Shaping a nanobody to the helices of a bacterial transposase

A glutamate stands out on a helical face of the target, its negative charge set between polar side chains on one side and a patch of leucines and valine on the other. The target is a transposase family protein from Alphaproteobacteria, possibly a single domain of it, and the binder is a nanobody. None of these binders has been made or tested, and every structure and binding effect is a computed prediction.

Target sequence: MERRGSKRFAEQISQALRAEFGGNPSSVKTVARLVNANERAVKNWFDAVNGPNGEFLIRLCRHSDQVLETVLLLSGRTELVKIRNILCAKEKLRQILALLEEIESANPDS

Starting nanobody: DVQLQESGGGLVQAGGSLRLSCAASGSNLSDGAAGWWRQAPGKEREFVARIFLSVSRKLADSVKGRFTISIDSAENTLALQMNRLKPEDTAVYYCFAQHRNLYWGQGTQVTVSS

The two are predicted to dock like this:
Amino acid sequence: MERRGSKRFAEQISQALRAEFGGNPSSVKTVARLVNANERAVKNWFDAVNGPNGEFLIRLCRHSDQVLETVLLLSGRTELVKIRNILCAKEKLRQILALLEEIESANPDS
Amino acid sequence: DVQLQESGGGLVQAGGSLRLSCAASGSNLSDGAAGWWRQAPGKEREFVARIFLSVSRKLADSVKGRFTISIDSAENTLALQMNRLKPEDTAVYYCFAQHRNLYWGQGTQVTVSS
Repeated sequence: MERRGSKRFAEQISQALRAEFGGNPSSVKTVARLVNANERAVKNWFDAVNGPNGEFLIRLCRHSDQVLETVLLLSGRTELVKIRNILCAKEKLRQILALLEEIESANPDS
Repeated sequence: DVQLQESGGGLVQAGGSLRLSCAASGSNLSDGAAGWWRQAPGKEREFVARIFLSVSRKLADSVKGRFTISIDSAENTLALQMNRLKPEDTAVYYCFAQHRNLYWGQGTQVTVSS
């Protein structure tokens, strides 16, 4: 008998895998190679029979933003991503401002 | 309790456009992930598009360049703009919202005639 928390995890990892790699038999082979897992275990992840253990989950996160985002949602820690996005946006704004200053220096009548 | 209501489906000629909407209550779409899956007759549900934290987007290869996903934070509404539609896009489109739990809408039919 599957518990609700275990079903929630397995279903959401399955959804992430199918969004990232597709839902066909070749996707199972691809993921098995990427994370060095046997194909039966990977097929069970795609079919939401069970979820990966913690080590395989970490390996999946290295190869899939969809899996990583799902883990962040399940853990309630999406604020870490929001902070990083703000920092990235600030750096891109600095780069744009520097480019505009270069353009203005080359065309001072602008 | 999260509730999702889809709209905007219908019949359209190949090459045409449709805009699907999914209004959410009980959950702030901008604080999680939301997106679309579709199911054609006799086929399994297939991923279409997902937006994470209103900024990070993933689209299925079959719809890249044709579909755009967005969230209106003020109205708490998910949208899927579908351009250059093909008969292969014919399906029931289901929106989803994802935080710690995964919630689904009832689906809206999109039919693309050749």

Numbering runs sequentially along each chain, with no antibody scheme. The glutamate is the target's E69, which the binder meets with its CDR2 loop. CDR3 lies by the target's R8, Q12 and Q15, CDR1 reaches the target's K82, and the framework rests against the target's Q15, R18 and A19. All mutations are in the binder. Each round modifies the running best, which changes only when a variant improves on it.

Round 1. Does Q98→R + R100→K compromise binding relative to the running best? In CDR3, Q98 hydrogen bonds to the target's Q12 and lies against its L73, while the backbone of R100 also bonds to Q12.

Result: Yes, predicted binding suffers severely. No reliable pose emerges, so any explanation is tentative, but a long, charged arginine may fit poorly where a neutral glutamine meets a leucine.

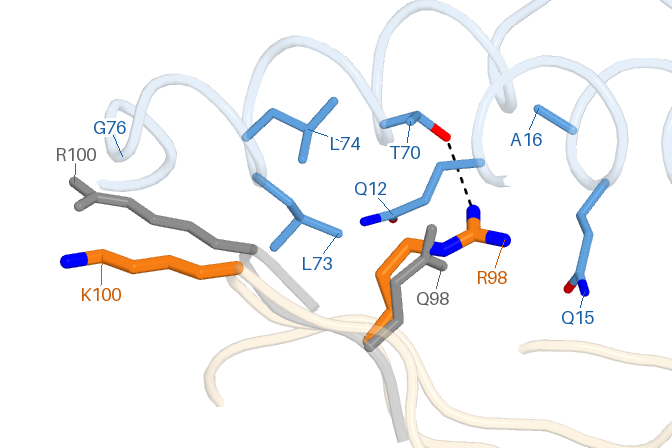
Q98→R + R100→K near the target's Q12, T70 and L73, with old side chains in gray, new ones in orange and target residues in blue. These views use one predicted model apiece and draw its polar contacts as dashes; the text follows the consensus of the predictions, so the two can differ.

Round 2. What effect does Q98→H + R100→N have on affinity? These are the same two CDR3 residues that bond to the target's Q12.

Result: Predicted affinity decreases. H98 keeps the bond to Q12 and adds packing against the target's T70, while the backbone bond from position 100 moves to the target's R8. That switch may signal a less favorable loop position, though the contacts give no clear cause.

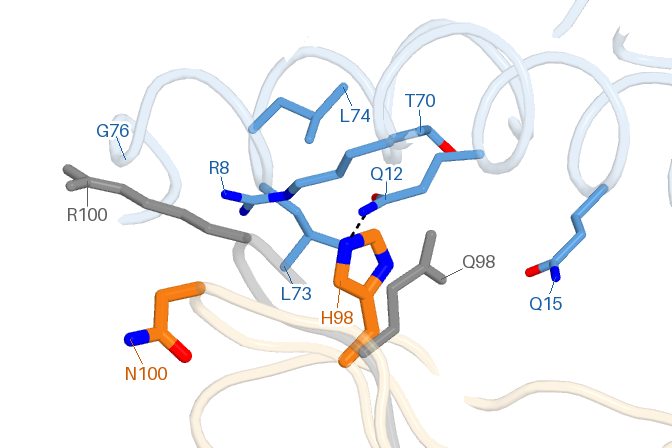
Q98→H + R100→N beside the target's R8, Q12, T70 and L73.

Round 3. Is F52→Y + R100→K deleterious to binding? F52 in CDR2 nestles against the target's E69, L72, L73 and T78, and R100 bonds to the target's Q12 through its backbone.

Result: Yes, it is predicted to be highly deleterious, and the complex cannot be modelled with confidence. Tyrosine may push a hydroxyl into a snug, largely nonpolar spot. However, K100 also appears in round 1 and cannot be cleared of blame.

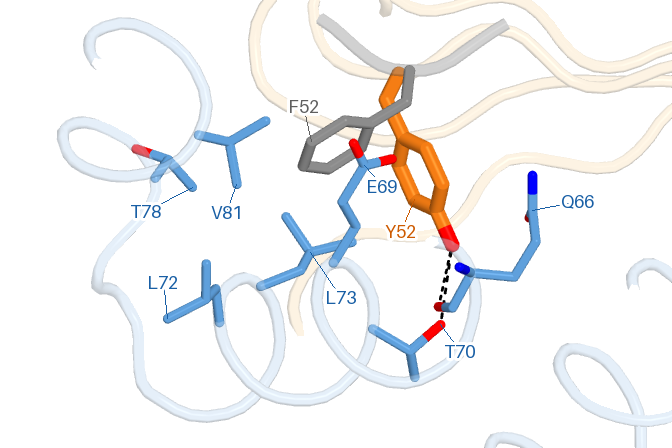
F52→Y among the target's E69, L72, L73 and T78.

Round 4. How does G32→S + S56→T change affinity? G32 in CDR1 only grazes the target's L73, while S56 in CDR2 hydrogen bonds to the target's E69.

Result: It probably leaves predicted affinity unchanged, so neither mutation is kept. S32 remains peripheral, and T56 gives up the bond to E69, which suggests that this bond contributes little.

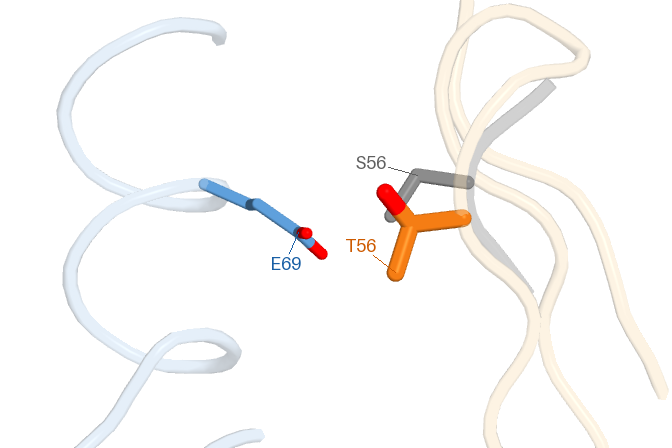
S56→T next to the target's E69.

Round 5. Does R100→E + N101→D compromise binding? The backbone of R100 bonds to the target's Q12, and its CDR3 neighbor N101 bonds to the target's R8.

Result: No, the variant matches the running best in predicted binding and is set aside. E100 keeps the backbone bond despite the charge reversal, as befits a contact made by the main chain. The bond to R8 disappears, along with the packing of the binder's L102 against the target's Q15, at no apparent net cost.

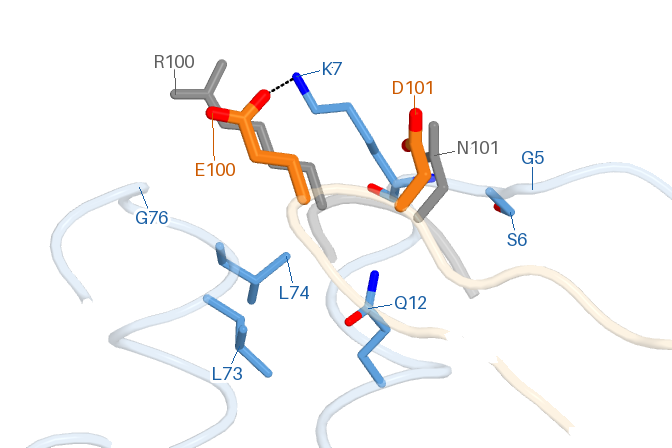
R100→E + N101→D near the target's K7, Q12 and L73.

Round 6. What effect does A33→T + F52→W have on affinity? A33 in CDR1 just brushes the target's L73, which is also part of the patch beneath F52.

Result: Predicted affinity decreases sharply, with no dependable pose. Both mutations add bulk near the same leucine, so crowding is plausible, but their shares cannot be separated.

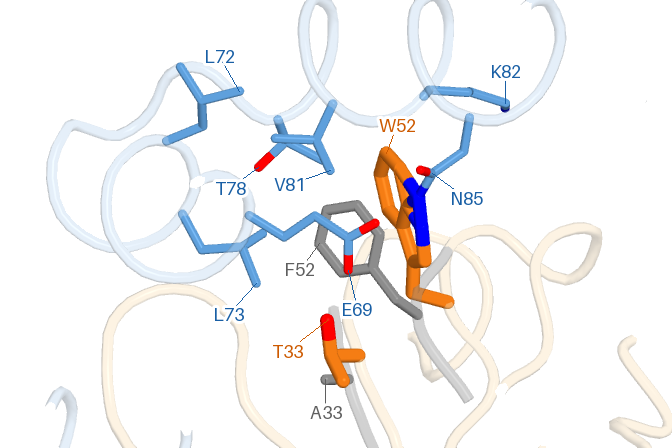
A33→T + F52→W around the target's E69, L73 and T78.

Round 7. Is L53→F + F96→M deleterious to binding? L53 in CDR2 lies against the target's T78, V81 and K82, whereas F96 in CDR3 has no stable contact with the target.

Result: No, it is predicted to be neutral, and the starting design stays. F53 covers the same residues and M96 skims the target's Q15. Nearby, the binder's F52 loses its packing on T78, while R50 and N101 gain a little elsewhere. Position 53 appears to have room for a larger hydrophobic group.

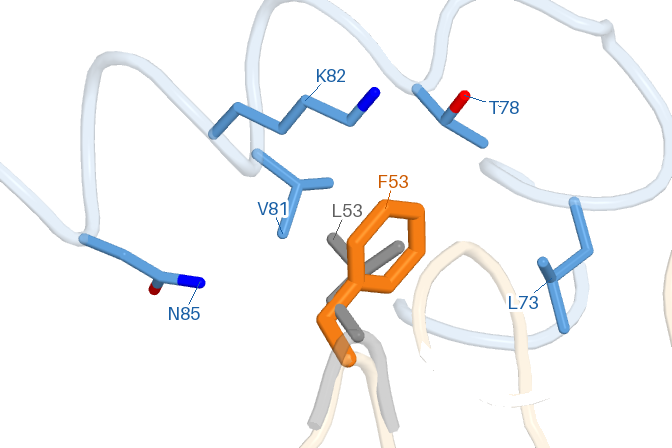
L53→F against the target's T78, V81 and K82.

Round 8. How does F52→A + V55→L change affinity? F52 covers the patch around the target's L73, and V55, also in CDR2, scarcely reaches the target's N85.

Result: It probably lowers predicted affinity. L55 now rests against N85, but A52 makes only glancing contacts. The likely cost is the nonpolar surface left uncovered when the ring goes.

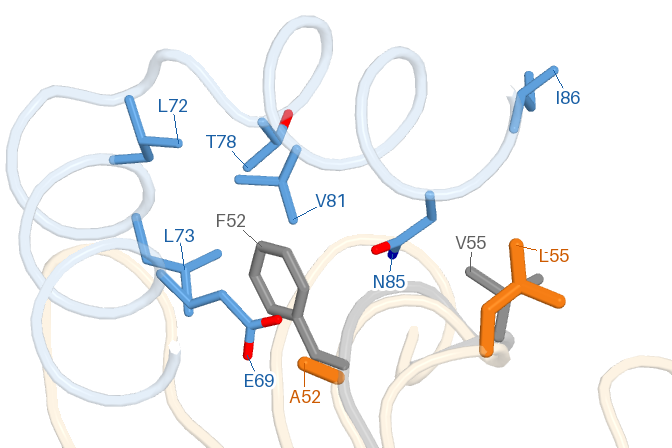
F52→A + V55→L near the target's E69, L73, T78 and N85.

Round 9. Does A33→V + R50→L compromise binding? A33 sits at the edge of the target's L73, while R50 in CDR2 forms a salt bridge with the target's E69 and a hydrogen bond with its Q66.

Result: Yes, predicted binding is badly compromised, and no trustworthy pose is found. Leucine can make neither polar interaction and may leave E69 without a charge partner. A branched side chain at 33 could also contribute, as in round 6.

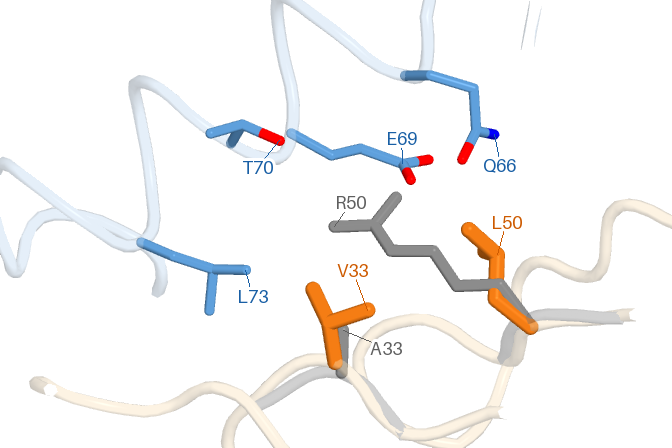
A33→V + R50→L, laid onto the earlier design's pose, by the target's Q66, E69 and L73.

Round 10. What effect does H99→D + L102→Y have on affinity? In CDR3, H99 lightly touches the target's Q12, L73 and L74, and L102 lies against the target's Q12 and Q15.

Result: Predicted affinity increases, and this pair enters the running best. Both new residues keep their predecessors' partners, and the binder's Q98 gains a hydrogen bond to the target's T70. A flat ring may suit the two glutamines and help seat the loop, although D99 could share the credit.

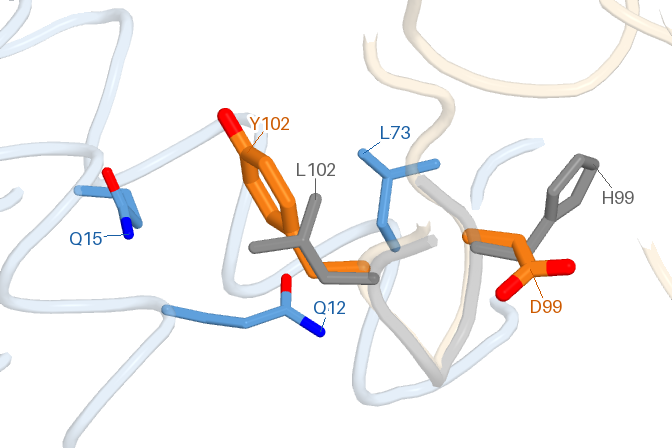
H99→D + L102→Y beside the target's Q12, Q15 and L73.

Round 11. Is S56→Y + K58→Y deleterious to binding? In CDR2, S56 bonds to the target's E69, while K58 forms a salt bridge with the target's E20 and lies along its Q66.

Result: No, it is predicted to be advantageous, and both tyrosines join the running best. Y56 packs against the target's V81 and N85 and hydrogen bonds to N85. Y58 spreads over the target's D65, Q66 and E69 and bonds to E69. Broad rings that also offer a hydroxyl seem to outweigh the loss of the E20 salt bridge and of the binder's R50 bond to Q66.

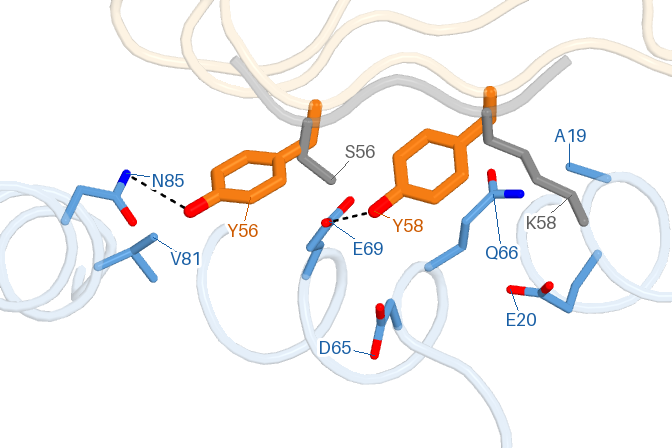
S56→Y + K58→Y with the target's E20, D65, Q66, E69, V81 and N85.

Round 12. How does F52→L + Y102→I change affinity? F52 now rests on the target's E69, L73 and T78, and Y102 on the target's Q12 and Q15.

Result: It probably lowers predicted affinity a great deal. L52 misses T78, and I102 trades Q15 for the target's E11. The salt bridge between the binder's D31 and the target's K82 also goes, as does the bond from the binder's Y56 to N85. Losing both rings may shift the whole binder.

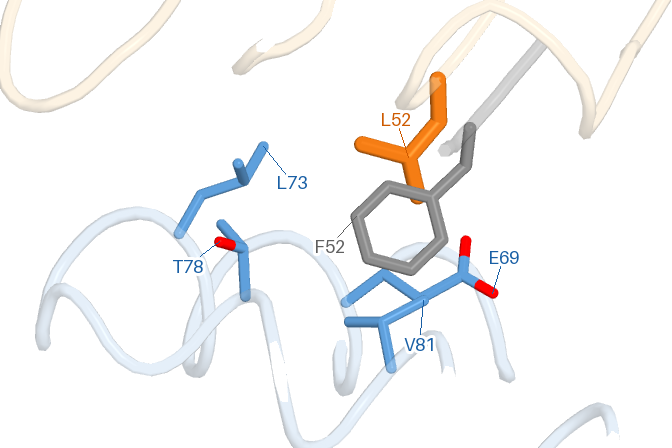
F52→L among the target's E69, L73, T78 and V81.

Round 13. Does Y58→K + D99→G compromise binding? Y58 covers the target's D65, Q66 and E69, while D99 has only faint contacts around the target's Q12 and L73.

Result: Yes, predicted binding weakens. K58 restores the salt bridge to the target's E20 but leaves D65 and E69, and CDR3 gains backbone bonds to the target's Q12 and R8. The lost ring is a likely cause, though glycine may also loosen the loop.

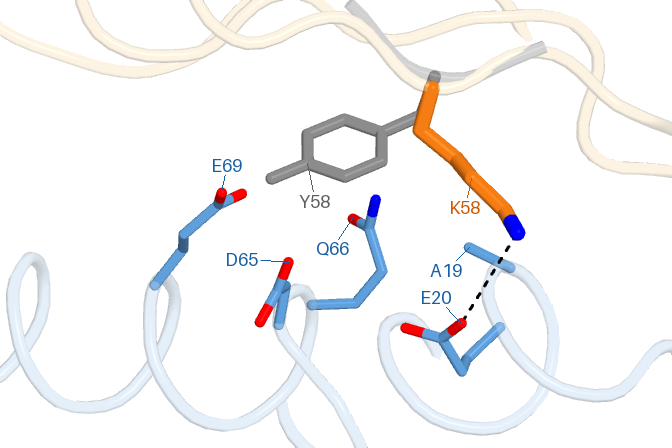
Y58→K near the target's E20, D65, Q66 and E69.

Round 14. What effect does L53→D + Q98→M have on affinity? L53 packs against the target's T78, V81 and K82, and Q98 hydrogen bonds to the target's Q12 and T70.

Result: Predicted affinity decreases steeply, and the pose becomes uncertain. Either mutation could be responsible, since aspartate brings a charge to a greasy contact and methionine cannot replace glutamine's hydrogen bonds.

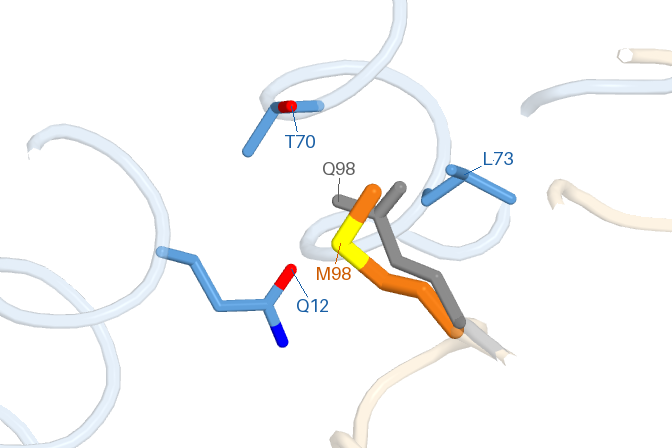
Q98→M, laid onto the earlier design's pose, by the target's Q12, T70 and L73.

Round 15. Is F52→W + Y102→F deleterious to binding? F52 occupies the patch by the target's L73, and Y102 lies on the target's Q12 and Q15.

Result: Yes, it is predicted to be strongly deleterious. W52 actually reaches more of the target, including L72 and V81, and bonds to E69, while F102 keeps the old packing. Yet the binder's Y56 loses V81 and its Q98 loses the bond to the target's T70. The larger ring may displace its neighbors, consistent with round 6, though the missing hydroxyl at 102 may matter too.

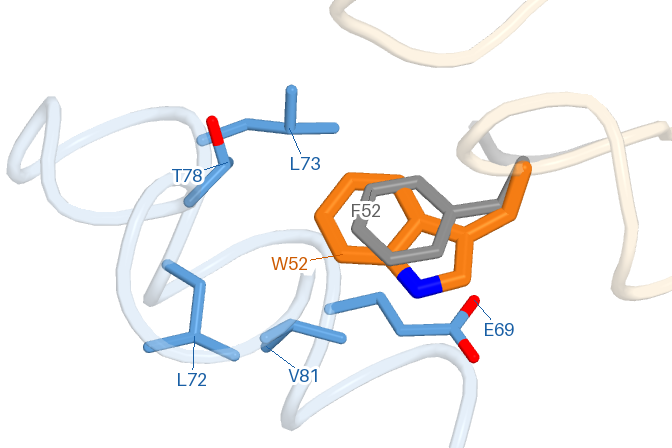
F52→W against the target's E69, L72, L73, T78 and V81.

Round 16. How does Y56→S + Y102→T change affinity? Y56 engages the target's V81 and N85, and Y102 the target's Q12 and Q15.

Result: It probably lowers predicted affinity. S56 only grazes the target's E69, T102 hardly reaches the glutamines, and the binder's Q98 again loses its bond to T70. Both replacements keep a hydroxyl, which suggests that the reach and surface of a ring matter at one or both positions.

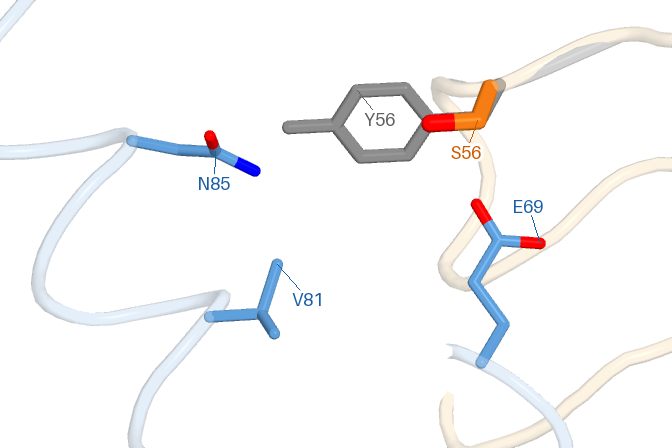
Y56→S near the target's E69, V81 and N85.

Round 17. Does R50→N + N101→T compromise binding? R50 forms a salt bridge with the target's E69, and N101 hydrogen bonds to the target's R8.

Result: Yes, predicted binding falls markedly. N50 bonds to the target's Q66 instead, T101 loses the R8 bond, and the binder's D31, L53 and Y56 lose contacts with the target's K82 or V81. Because round 5 tolerates losing the R8 bond, the missing salt bridge to E69 is the likelier cause.

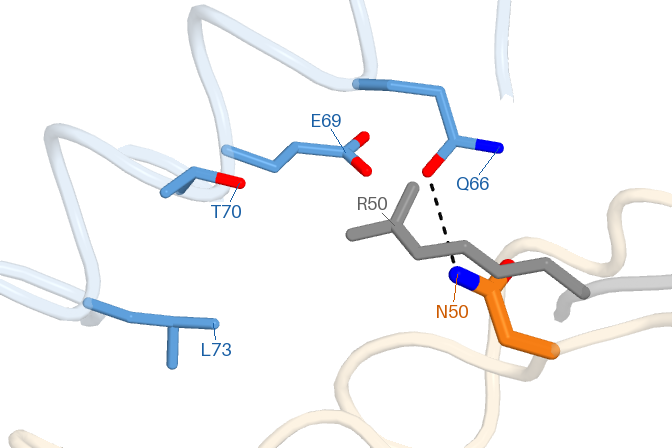
R50→N beside the target's Q66, E69, T70 and L73.

Round 18. What effect does D31→S + Y102→H have on affinity? D31 in CDR1 makes a salt bridge with the target's K82, and Y102 spans the target's Q12 and Q15.

Result: Predicted affinity decreases. S31 cannot pair charges with K82, and H102 bonds to Q12 but leaves Q15. The binder's Q98 and R100 also lose their bonds to the target's T70 and Q12, respectively, so both loops may contribute to the decline.

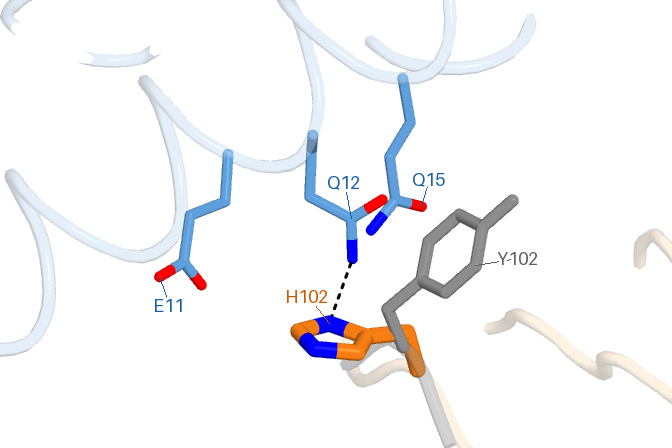
Y102→H next to the target's E11, Q12 and Q15.

Round 19. Is L53→V + Y58→R deleterious to binding? L53 lies against the target's T78, V81 and K82, while Y58 covers the target's D65, Q66 and E69.

Result: Yes, it is predicted to be deleterious. The shorter V53 no longer reaches V81. R58 forms salt bridges with the target's E20 and D65 but abandons E69. As with lysine, charge pairing at this probably exposed position may be worth less than tyrosine's packing and hydrogen bond.

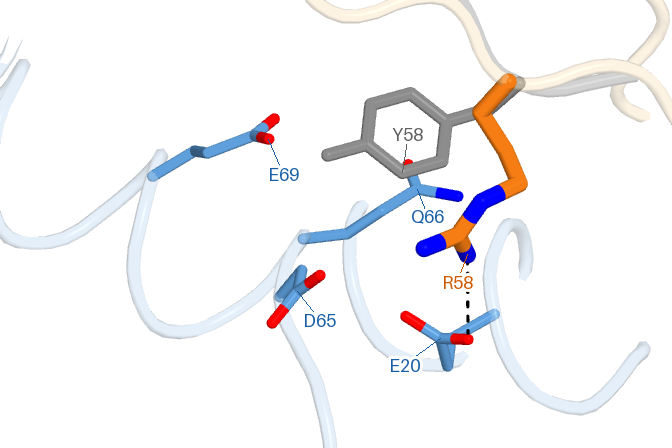
Y58→R with the target's E20, D65, Q66 and E69.

The best design overall comes from round 11 and carries S56→Y + K58→Y + H99→D + L102→Y. It is predicted to bind far better than the starting nanobody, with moderate confidence in the modelled interface.

Final nanobody: DVQLQESGGGLVQAGGSLRLSCAASGSNLSDGAAGWWRQAPGKEREFVARIFLSVYRYLADSVKGRFTISIDSAENTLALQMNRLKPEDTAVYYCFAQDRNYYWGQGTQVTVSS

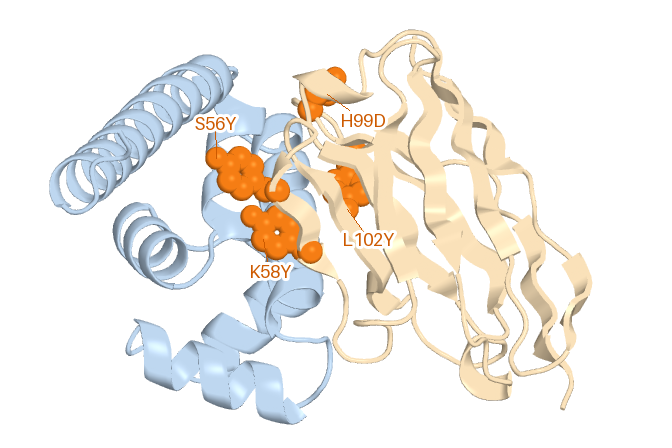
The whole final complex, with the target in pale blue, the binder in pale orange and the side chains that differ from the start as orange spheres.

What does this target want from a binder? Mutations arrive in pairs throughout, so preferences at single positions are inferences. In CDR2, the predictions favor arginine at 50 to pair with the target's E69, phenylalanine at 52 over the target's L73 and T78, and leucine or phenylalanine at 53 against the target's V81. They favor tyrosines at 56 and 58, which combine packing with hydrogen bonds to the target's N85 and E69.

In CDR3, they favor glutamine at 98 for the target's Q12 and T70, and tyrosine at 102 across the target's Q12 and Q15, with aspartate alongside at 99. Positions 100 and 101 look more forgiving, though both variants with K100 fare badly. The binder's D31 supplies a charge partner for the target's K82. Framework residues W37, R45 and F47 complete the interface but are never varied.

The predictions argue against resizing the side chain at 52, removing the positive charge at 50, adding bulk at 33, putting a charge at 53 or 98, and trading the tyrosine at 58 for salt bridges. Extra contacts at one position are no guarantee of better predicted binding, especially when its neighbors lose theirs.